Substitutions in a nanobody against a DUF4242 domain-containing protein

The target was a DUF4242 domain-containing protein from Gammaproteobacteria incertae sedis.

Target sequence: MYVAIRHEISDSNAFWEKASSFVIPPDIKLLYSFPNQDGAKGNCLWEAESVAAVKKFVEGNLGQFSINEYYEVNPNNSIGIQ

Starting nanobody, numbered sequentially along the chain: QVQLQESGGGLVQAGGSLRLSCTYSGQISFIVKLGWFRQAPGKERETVATILVYATGTQYADAVKGRFTISRDNAKDTVYLEMNSLKPEDTAVYYCASKSFGRGNGEFDNWGQGTQVTVSS

Structure prediction before any mutation:
């Protein structure tokens, strides 16, 4: 399944520094990362078995630097991920 | 993979200035961090300065703080190192490097060929 995340990033330097050194576990896969121009906002797309798996990883590593919204993507009504 | 090419090295007298340039090409959309490193003969390669791609954060080695400035021009896919108040101790081969997203352990994974900087007394 696919999980989309909307990041509101309160500390851009800390957030992106931590993201530069991620060890992504094998049960989740980052497909896309779409930061805005100043790095204070970002959107990501993940492939995973559940929203909970992505949320656990992202909150554990980045949750102190951002407010994040998670939702499951409908791949049958999406363009660009099939 | 990312290709990196340094330029701007040379011979300069102590107290002088140089500007190094590094152009990057290839799979550059995966780059999250860029850096300048240096290696003097018989010494380990060391970090000089780093810059984030998706934010403004920079880091400097203590030995170069206040003298060196790292910067980026995204339109030209280029990272710079402005070196001022150069000292003979700054003599080294300077390398540009990049770090790709999703590579663990914090190590830079693509490296340029290096450019020699020589600071004479």
């Amino acid at each position: 399944m696919y999980v989309a995340i909307r990041h509101e990033i309160s500390d851009s330097n800390a957030f992106w520094e931590k993201a530069s050194s991620f060890v992504i576990p094998p049960d989740i896969k980052l497909l896309y990362s779409f930061p805005n121009q100043d790095g204070a906002k970002g959107n990501c797309l993940w492939e995973a078995e559940s929203v909970a798996a992505v949320k656990k990883f992202v909150e554990g590593n980045l949750g102190q630097f951002s407010i994040n919204e998670y939702y499951e993507v409908n791949p049958n009504n999406s363009i660009g991920i099939q | 993979q990312v290709q990196l090419q340094e330029s701007g090295g040379g011979l300069v007298q102590a107290g002088g200035s140089l500007r190094l340039s590094c152009t990057y090409s290839g799979q550059i959309s995966f780059i999250v961090k860029l850096g300048w490193f240096r290696q003097a003969p018989g010494k380990e390669r060391e970090t000089v300065a780093t810059i984030l791609v998706y934010a403004t954060g920079t880091q400097y080695a203590d030995a170069v703080k206040g003298r060196f400035t790292i910067s980026r021009d995204n339109a030209k896919d280029t990272v710079y190192l402005e070196m001022n108040s150069l000292k003979p101790e700054d003599t080294a081969v300077y390398y540009c490097a990049s770090k790709s997203f999703g590579r663990g352990n914090g190590e830079f994974d693509n490296w340029g060929q290096g450019t020699q900087v020589t600071v004479s007394s």

Every structure and binding outcome described here was computed, and none was measured.

Design 1. It was through leucine 52 to asparagine and glycine 104 to methionine that the binder was first modified, and its predicted affinity fell. In CDR2, Leu52 had packed against the target's Asn13, Trp16 and Glu17, while Gly104 in CDR3 only grazed Ser21, Phe22 and Val23. The variant could not be placed reliably. Polar asparagine may have suited that helical surface poorly, but the effects could not be separated. The starting nanobody remained the reference, the best design so far.

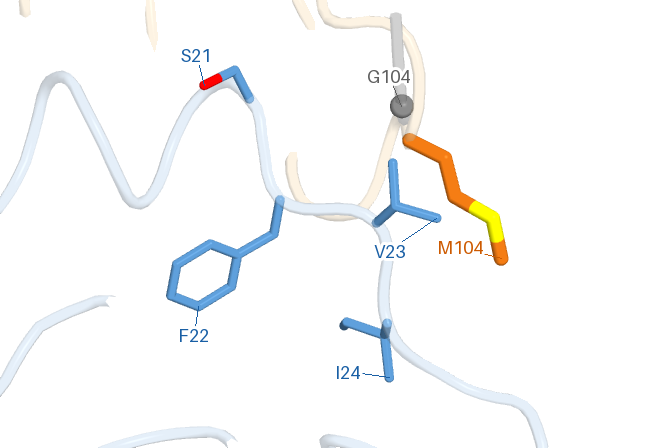
Glycine 104 to methionine, overlaid on the earlier pose near target Ser21 to Ile24, with the old side chain gray, the new one orange and target residues blue. Dashes in these pictures mark polar contacts in a single prediction; the text counts only contacts that most of the models share.

Design 2. With tyrosine 54 to arginine, lysine 99 to threonine and glycine 106 to proline, predicted recognition of the target improved over the reference. Arg54 kept tyrosine's contact with the target's Trp16 but not with Pro35. Thr99 still lay against Ser20, and Pro106 made no lasting contact. The binder's Val32 and Phe101 gained packing on Trp16, and Lys33 on Ser20, although Phe101 left Ala19. Closer seating around Trp16 may have helped, and all three substitutions were carried forward.

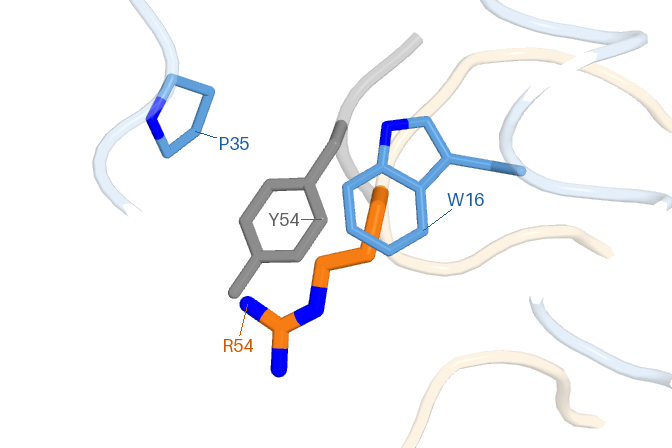
Tyrosine 54 to arginine, beside target Trp16 and Pro35.

Design 3. Once alanine 55 to leucine, threonine 56 to serine and threonine 99 to serine were made, the modelled interaction was severely undermined. Ala55 had nestled against the target's Ser12, Asn13 and Trp16, Thr56 had hydrogen-bonded to Asn13, and Thr99 had touched Ser20. No dependable pose emerged. Leucine may have been too large for alanine's niche, though either serine could have contributed.

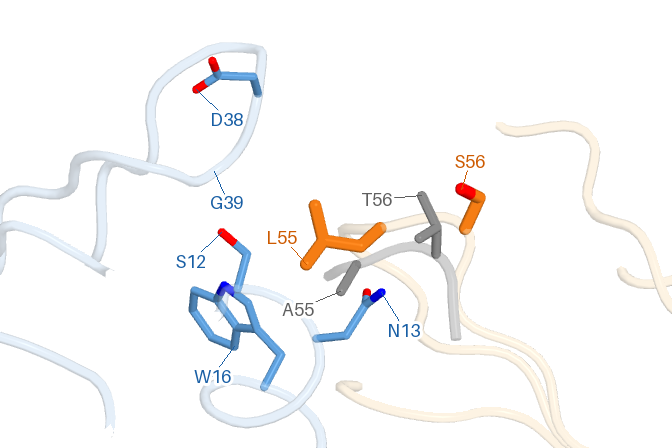
Alanine 55 to leucine and threonine 56 to serine, near target Ser12, Asn13 and Trp16.

Design 4. When phenylalanine 101 to isoleucine was considered, binding was expected to increase relative to the reference. The CDR3 phenylalanine had touched the target's Trp16, Phe22, Ile24, Leu30 and Trp46, whereas isoleucine kept only Phe22 and Leu30. The contacts alone did not explain the gain, but a smaller hydrophobic side chain perhaps fitted this nonpolar patch more comfortably. This design became the reference.

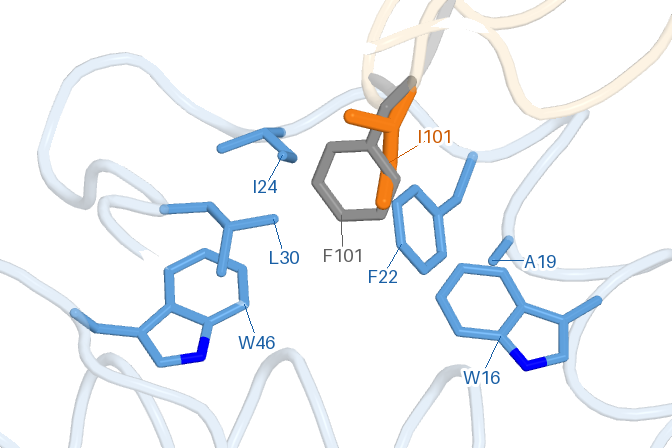
Phenylalanine 101 to isoleucine, among target Trp16, Phe22, Ile24, Leu30 and Trp46.

Design 5. The binder was next modified through leucine 52 to lysine, isoleucine 101 to phenylalanine and glycine 102 to isoleucine, and its predicted affinity fell sharply. No convincing pose remained. The substitutions put a charge where Leu52 had packed on the target's helix, undid the previous gain, and replaced a glycine whose backbone bonded to that of the target's Ile24. Phenylalanine had been tolerated before, so suspicion fell more on the other two.

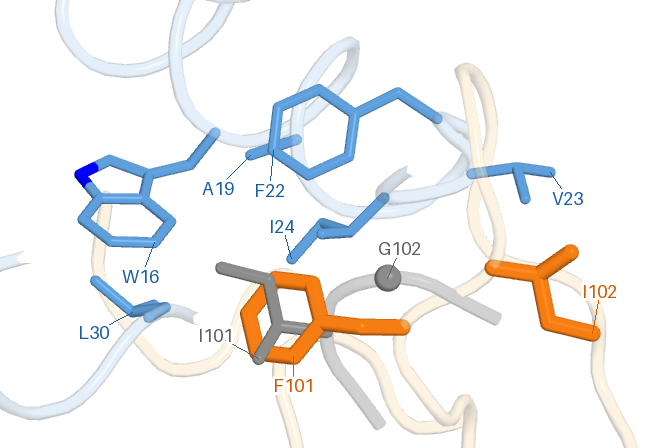
Isoleucine 101 to phenylalanine and glycine 102 to isoleucine, overlaid on the earlier pose near target Phe22, Ile24 and Leu30.

Design 6. In the variant with valine 32 to isoleucine and glycine 104 to arginine, predicted recognition was far poorer than in the reference. Val32 in CDR1 had rested on the target's Trp16 and Ser20, and Gly104 had formed a backbone hydrogen bond with Phe22. Both replacements added bulk, but without a trustworthy pose neither could be blamed individually.

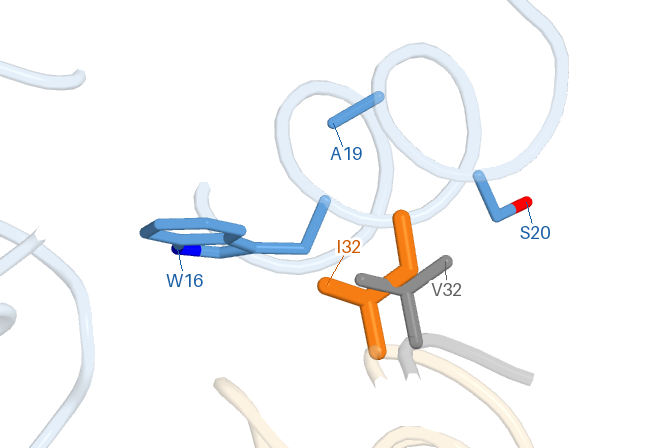
Valine 32 to isoleucine, near target Trp16, Ala19 and Ser20.

Design 7. Once lysine 33 to tyrosine, arginine 54 to valine and glycine 57 to asparagine were made, the computed interaction was badly weakened. Lys33 had formed a salt bridge with the target's Glu17, Arg54 had packed on Trp16, and the Gly57 backbone had bonded to Asn13. The variant's position was uncertain. Tyrosine could not supply the positive charge facing Glu17, one plausible cause among three.

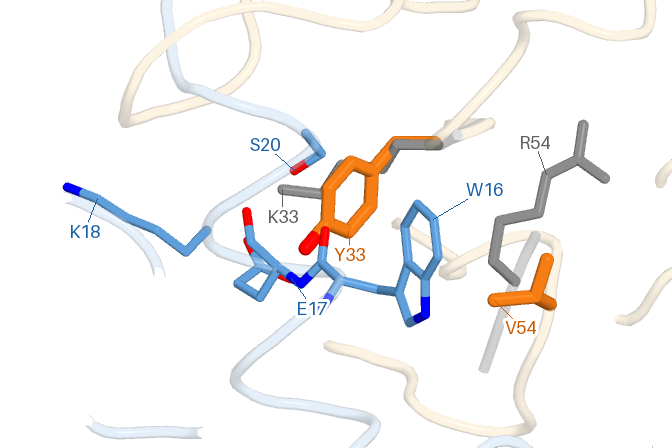
Arginine 54 to valine and lysine 33 to tyrosine, overlaid on the earlier pose near target Trp16, Glu17 and Ser20.

Design 8. With phenylalanine 30 to histidine and valine 32 to isoleucine, binding was expected to increase. Neither residue at position 30 held a stable contact. Ile32 kept the target's Trp16 and Ser20 and also reached Ala19, while the binder's Lys33 gained a hydrogen bond to Ser20. Meanwhile Ile101 lost Phe22, and Gly102 lost its bond to Ile24. Isoleucine's extra carbon plausibly covered the helix better, though it was not tested alone. Both substitutions entered the reference, so Ile32 was not harmful in every setting.

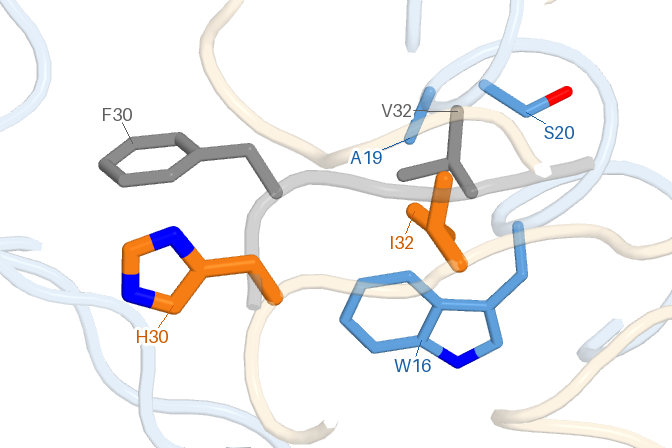
Valine 32 to isoleucine and phenylalanine 30 to histidine, with target Trp16, Ala19 and Ser20.

Design 9. It was through isoleucine 32 to alanine, leucine 52 to tyrosine and isoleucine 101 to phenylalanine that the binder changed next, and its predicted affinity dropped. The pose shifted. Ala32 retained only the target's Ser20, and Tyr52 gave up Asn13 and Trp16 while touching Glu17 and Ser20. Phe101 spread across the nonpolar patch and some hydrogen bonds formed elsewhere, but Lys33 lost both its salt bridge and its hold on Ser20. The new contacts apparently could not repay these losses along the helix.

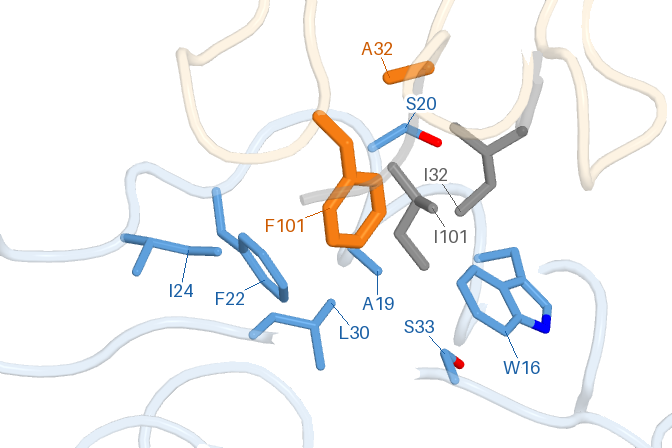
Isoleucine 101 to phenylalanine and isoleucine 32 to alanine, near target Trp16, Ser20, Phe22 and Leu30.

Design 10. In the isoleucine 101 to glutamate variant, predicted recognition was much poorer than in the reference. Ile101 had packed on the target's Leu30, and its replacement left no credible pose. Here one substitution was responsible, probably because burying a carboxylate against a nonpolar surface strips away its water with little in return.

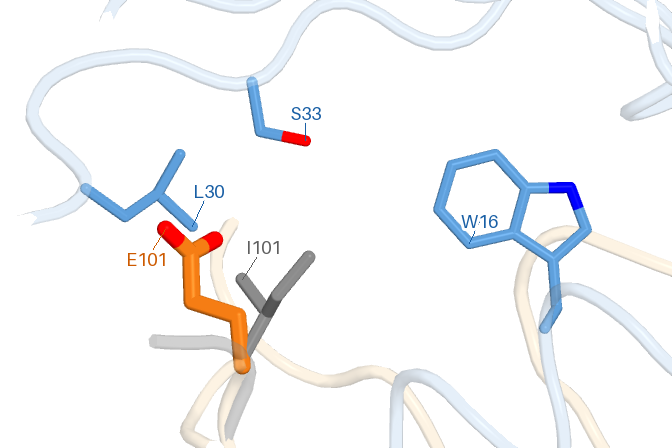
Isoleucine 101 to glutamate, overlaid on the earlier pose near target Trp16, Leu30 and Ser33.

Design 11. Once lysine 33 to leucine and glycine 102 to glutamate were made, the modelled interaction suffered greatly. No reliable placement was found. Leucine could reproduce neither lysine's salt bridge to the target's Glu17 nor its hydrogen bond to Ser20. Glutamate also introduced charge and bulk where Gly102 had brushed Ile24, so either substitution might have been responsible.

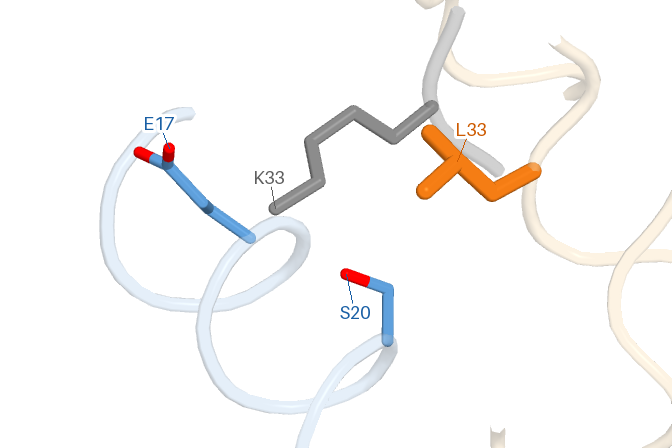
Lysine 33 to leucine, beside target Glu17 and Ser20.

Design 12. When arginine 103 to leucine and glycine 104 to arginine were considered, binding was expected to stay about level. Position 103 barely met the target with either side chain. Where Gly104 had skimmed the target's Val23 and Ile24, Arg104 hydrogen-bonded to the backbone of Ile24 and Pro25 and packed on Pro26. Arginine could therefore fit here, despite design 6, but the pair brought no net gain and was not kept.

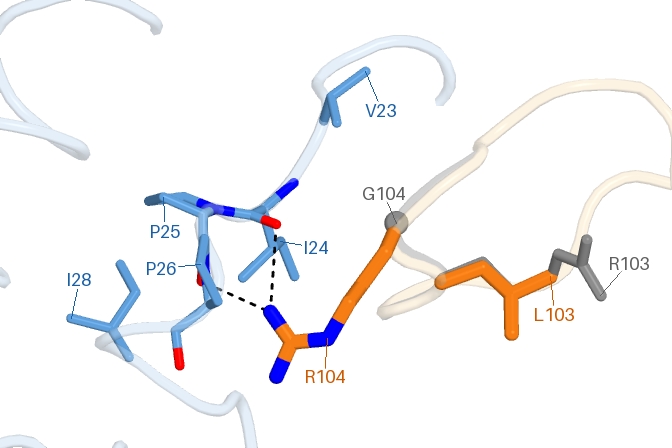
Glycine 104 to arginine and arginine 103 to leucine, near target Ile24, Pro25 and Pro26.

Design 13. The binder was then modified through arginine 54 to phenylalanine, threonine 99 to arginine and proline 106 to glycine, and its predicted affinity fell steeply. In the reference, Arg54 packed on the target's Trp16 and Pro35 and hydrogen-bonded to Ser33. Phe54 kept the packing, but traded that bond for one between its backbone and Trp16. Arg99 lay against Ser20, Gly106 grazed Ser21, and Lys33 lost its bond to Ser20. These modest changes hardly explained so large a drop, although glycine may have loosened CDR3.

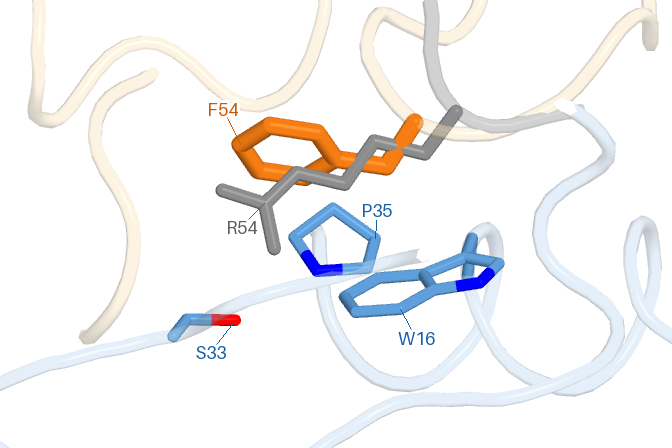
Arginine 54 to phenylalanine, with target Trp16, Ser33 and Pro35.

Design 14. In the arginine 103 to histidine variant, predicted recognition roughly equalled that of the reference. Both side chains only brushed the target's Phe22. The binder's Thr99 gained packing on Ser20, and Gly104 a backbone bond to Phe22, without evident benefit. Position 103 seemed peripheral, and arginine stayed.

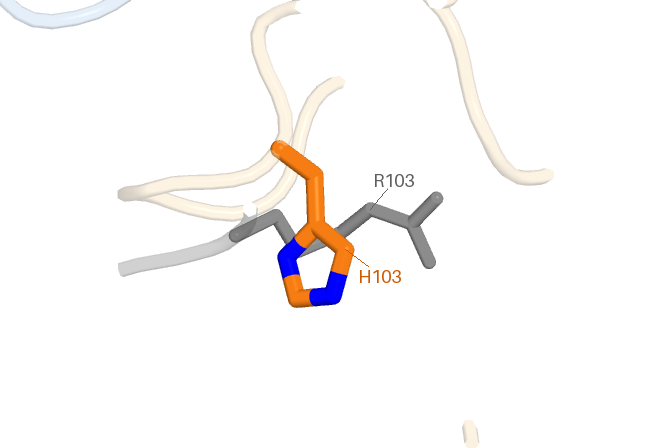
Arginine 103 to histidine, with no target residue close enough to be drawn.

Design 15. Once threonine 99 to lysine was made, the computed interaction was essentially preserved. The longer lysine packed on the target's Ser20, which threonine had scarcely reached, while the binder's Lys33 lost its hydrogen bond to that serine. The two changes may have cancelled, and the reference stood.

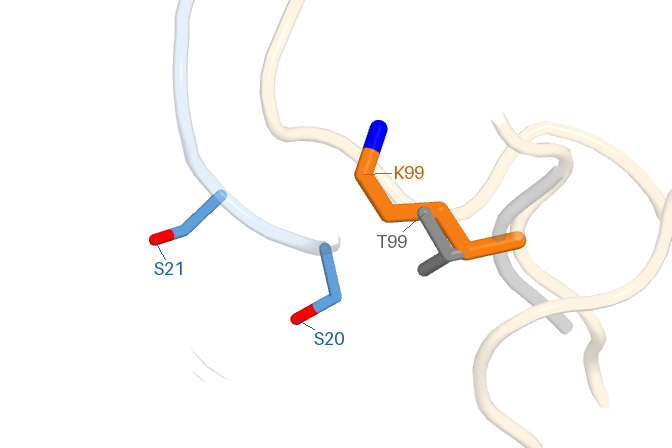
Threonine 99 to lysine, beside target Ser20 and Ser21.

Design 16. With threonine 99 to lysine, glycine 104 to arginine and phenylalanine 108 to tryptophan, binding was expected to increase. Lys99 now hydrogen-bonded to the backbone of the target's Ser20, and Lys33 again lost its bond to that residue. Arg104 bonded to the backbone of Ile24 and Pro25 and packed on Ile24 and Pro26. The binder's Pro106 gained Phe22, and Thr56 another bond to Asn13, while position 108 still made no persistent contact. Long hydrogen-bond donors suit exposed backbone carbonyls, but neither Lys99 nor Arg104 had helped earlier, so the credit went to the combination, which became the reference.

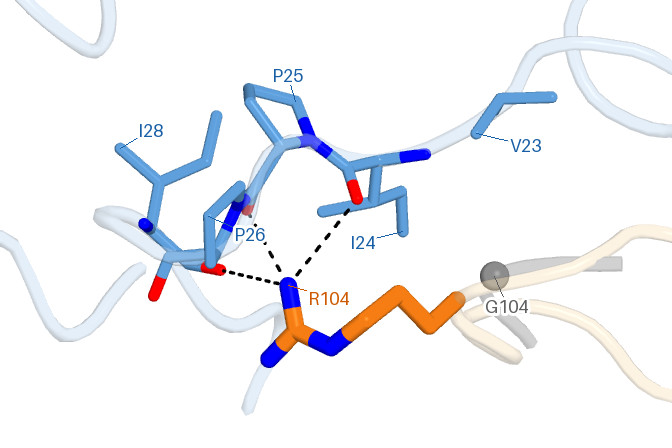
Glycine 104 to arginine, along target Val23, Ile24, Pro25 and Pro26.

Design 17. It was through leucine 52 to isoleucine, arginine 54 to lysine and threonine 56 to isoleucine that the binder was altered, and its predicted affinity plunged. No pose was well supported. Isoleucine reshaped the side chain facing the target's Asn13, Trp16 and Glu17, lysine lacked arginine's reach and flat guanidinium group near Ser33, and Ile56 had no hydroxyl to offer Asn13. Together they suggested that CDR2 needed a precise fit.

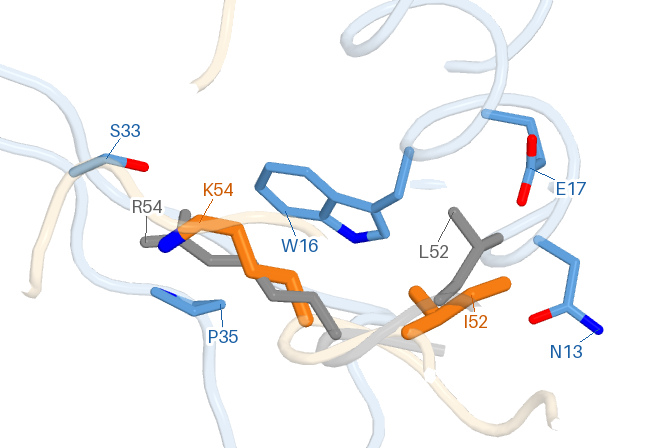
Arginine 54 to lysine and leucine 52 to isoleucine, near target Asn13, Trp16, Glu17, Ser33 and Pro35.

The best overall was design 16, predicted to bind far better than the starting nanobody, with a confidently modelled interface. It carried His30, Ile32, Arg54, Ile101, Arg104, Pro106 and Trp108, and had regained the original Lys99.

Final sequence: QVQLQESGGGLVQAGGSLRLSCTYSGQISHIIKLGWFRQAPGKERETVATILVRATGTQYADAVKGRFTISRDNAKDTVYLEMNSLKPEDTAVYYCASKSIGRRNPEWDNWGQGTQVTVSS

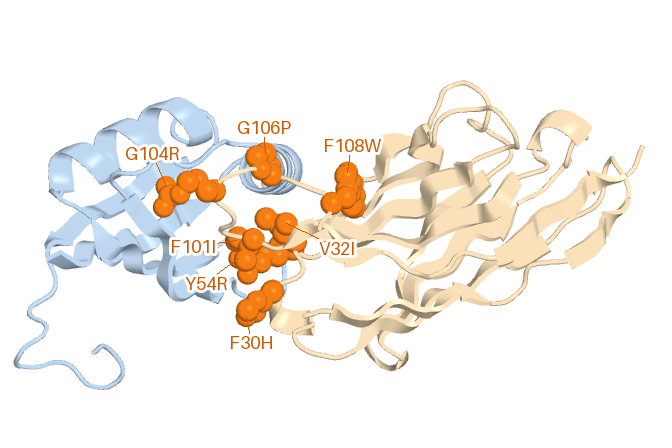
The whole final complex, with the target pale blue, the binder pale orange and side chains that differ from the start as orange spheres.

So what did this target want? Along its helix, the predictions favored a binder with aliphatic Ile32 against Ala19 and Ser20, a positive Lys33 opposite Glu17, and Leu52 against Asn13, Trp16 and Glu17. They favored a small Ala55 beside Trp16, Thr56 and Gly57 bonding to Asn13, and Arg54 reaching from Trp16 to Ser33 and Pro35. In CDR3 they favored a compact hydrophobic residue at 101 facing the target's Leu30 and, in combination, Lys99 and Arg104 bonding to the target's backbone, with Pro106 against Ser21 to Val23. Position 103 tolerated variety.

The clearest thing to avoid was a negative charge at binder position 101, where phenylalanine also fared worse than isoleucine. Every design that replaced Lys33, Leu52, Thr56 or Gly102 was predicted to bind less well, although those substitutions always came with others, which left their individual costs uncertain.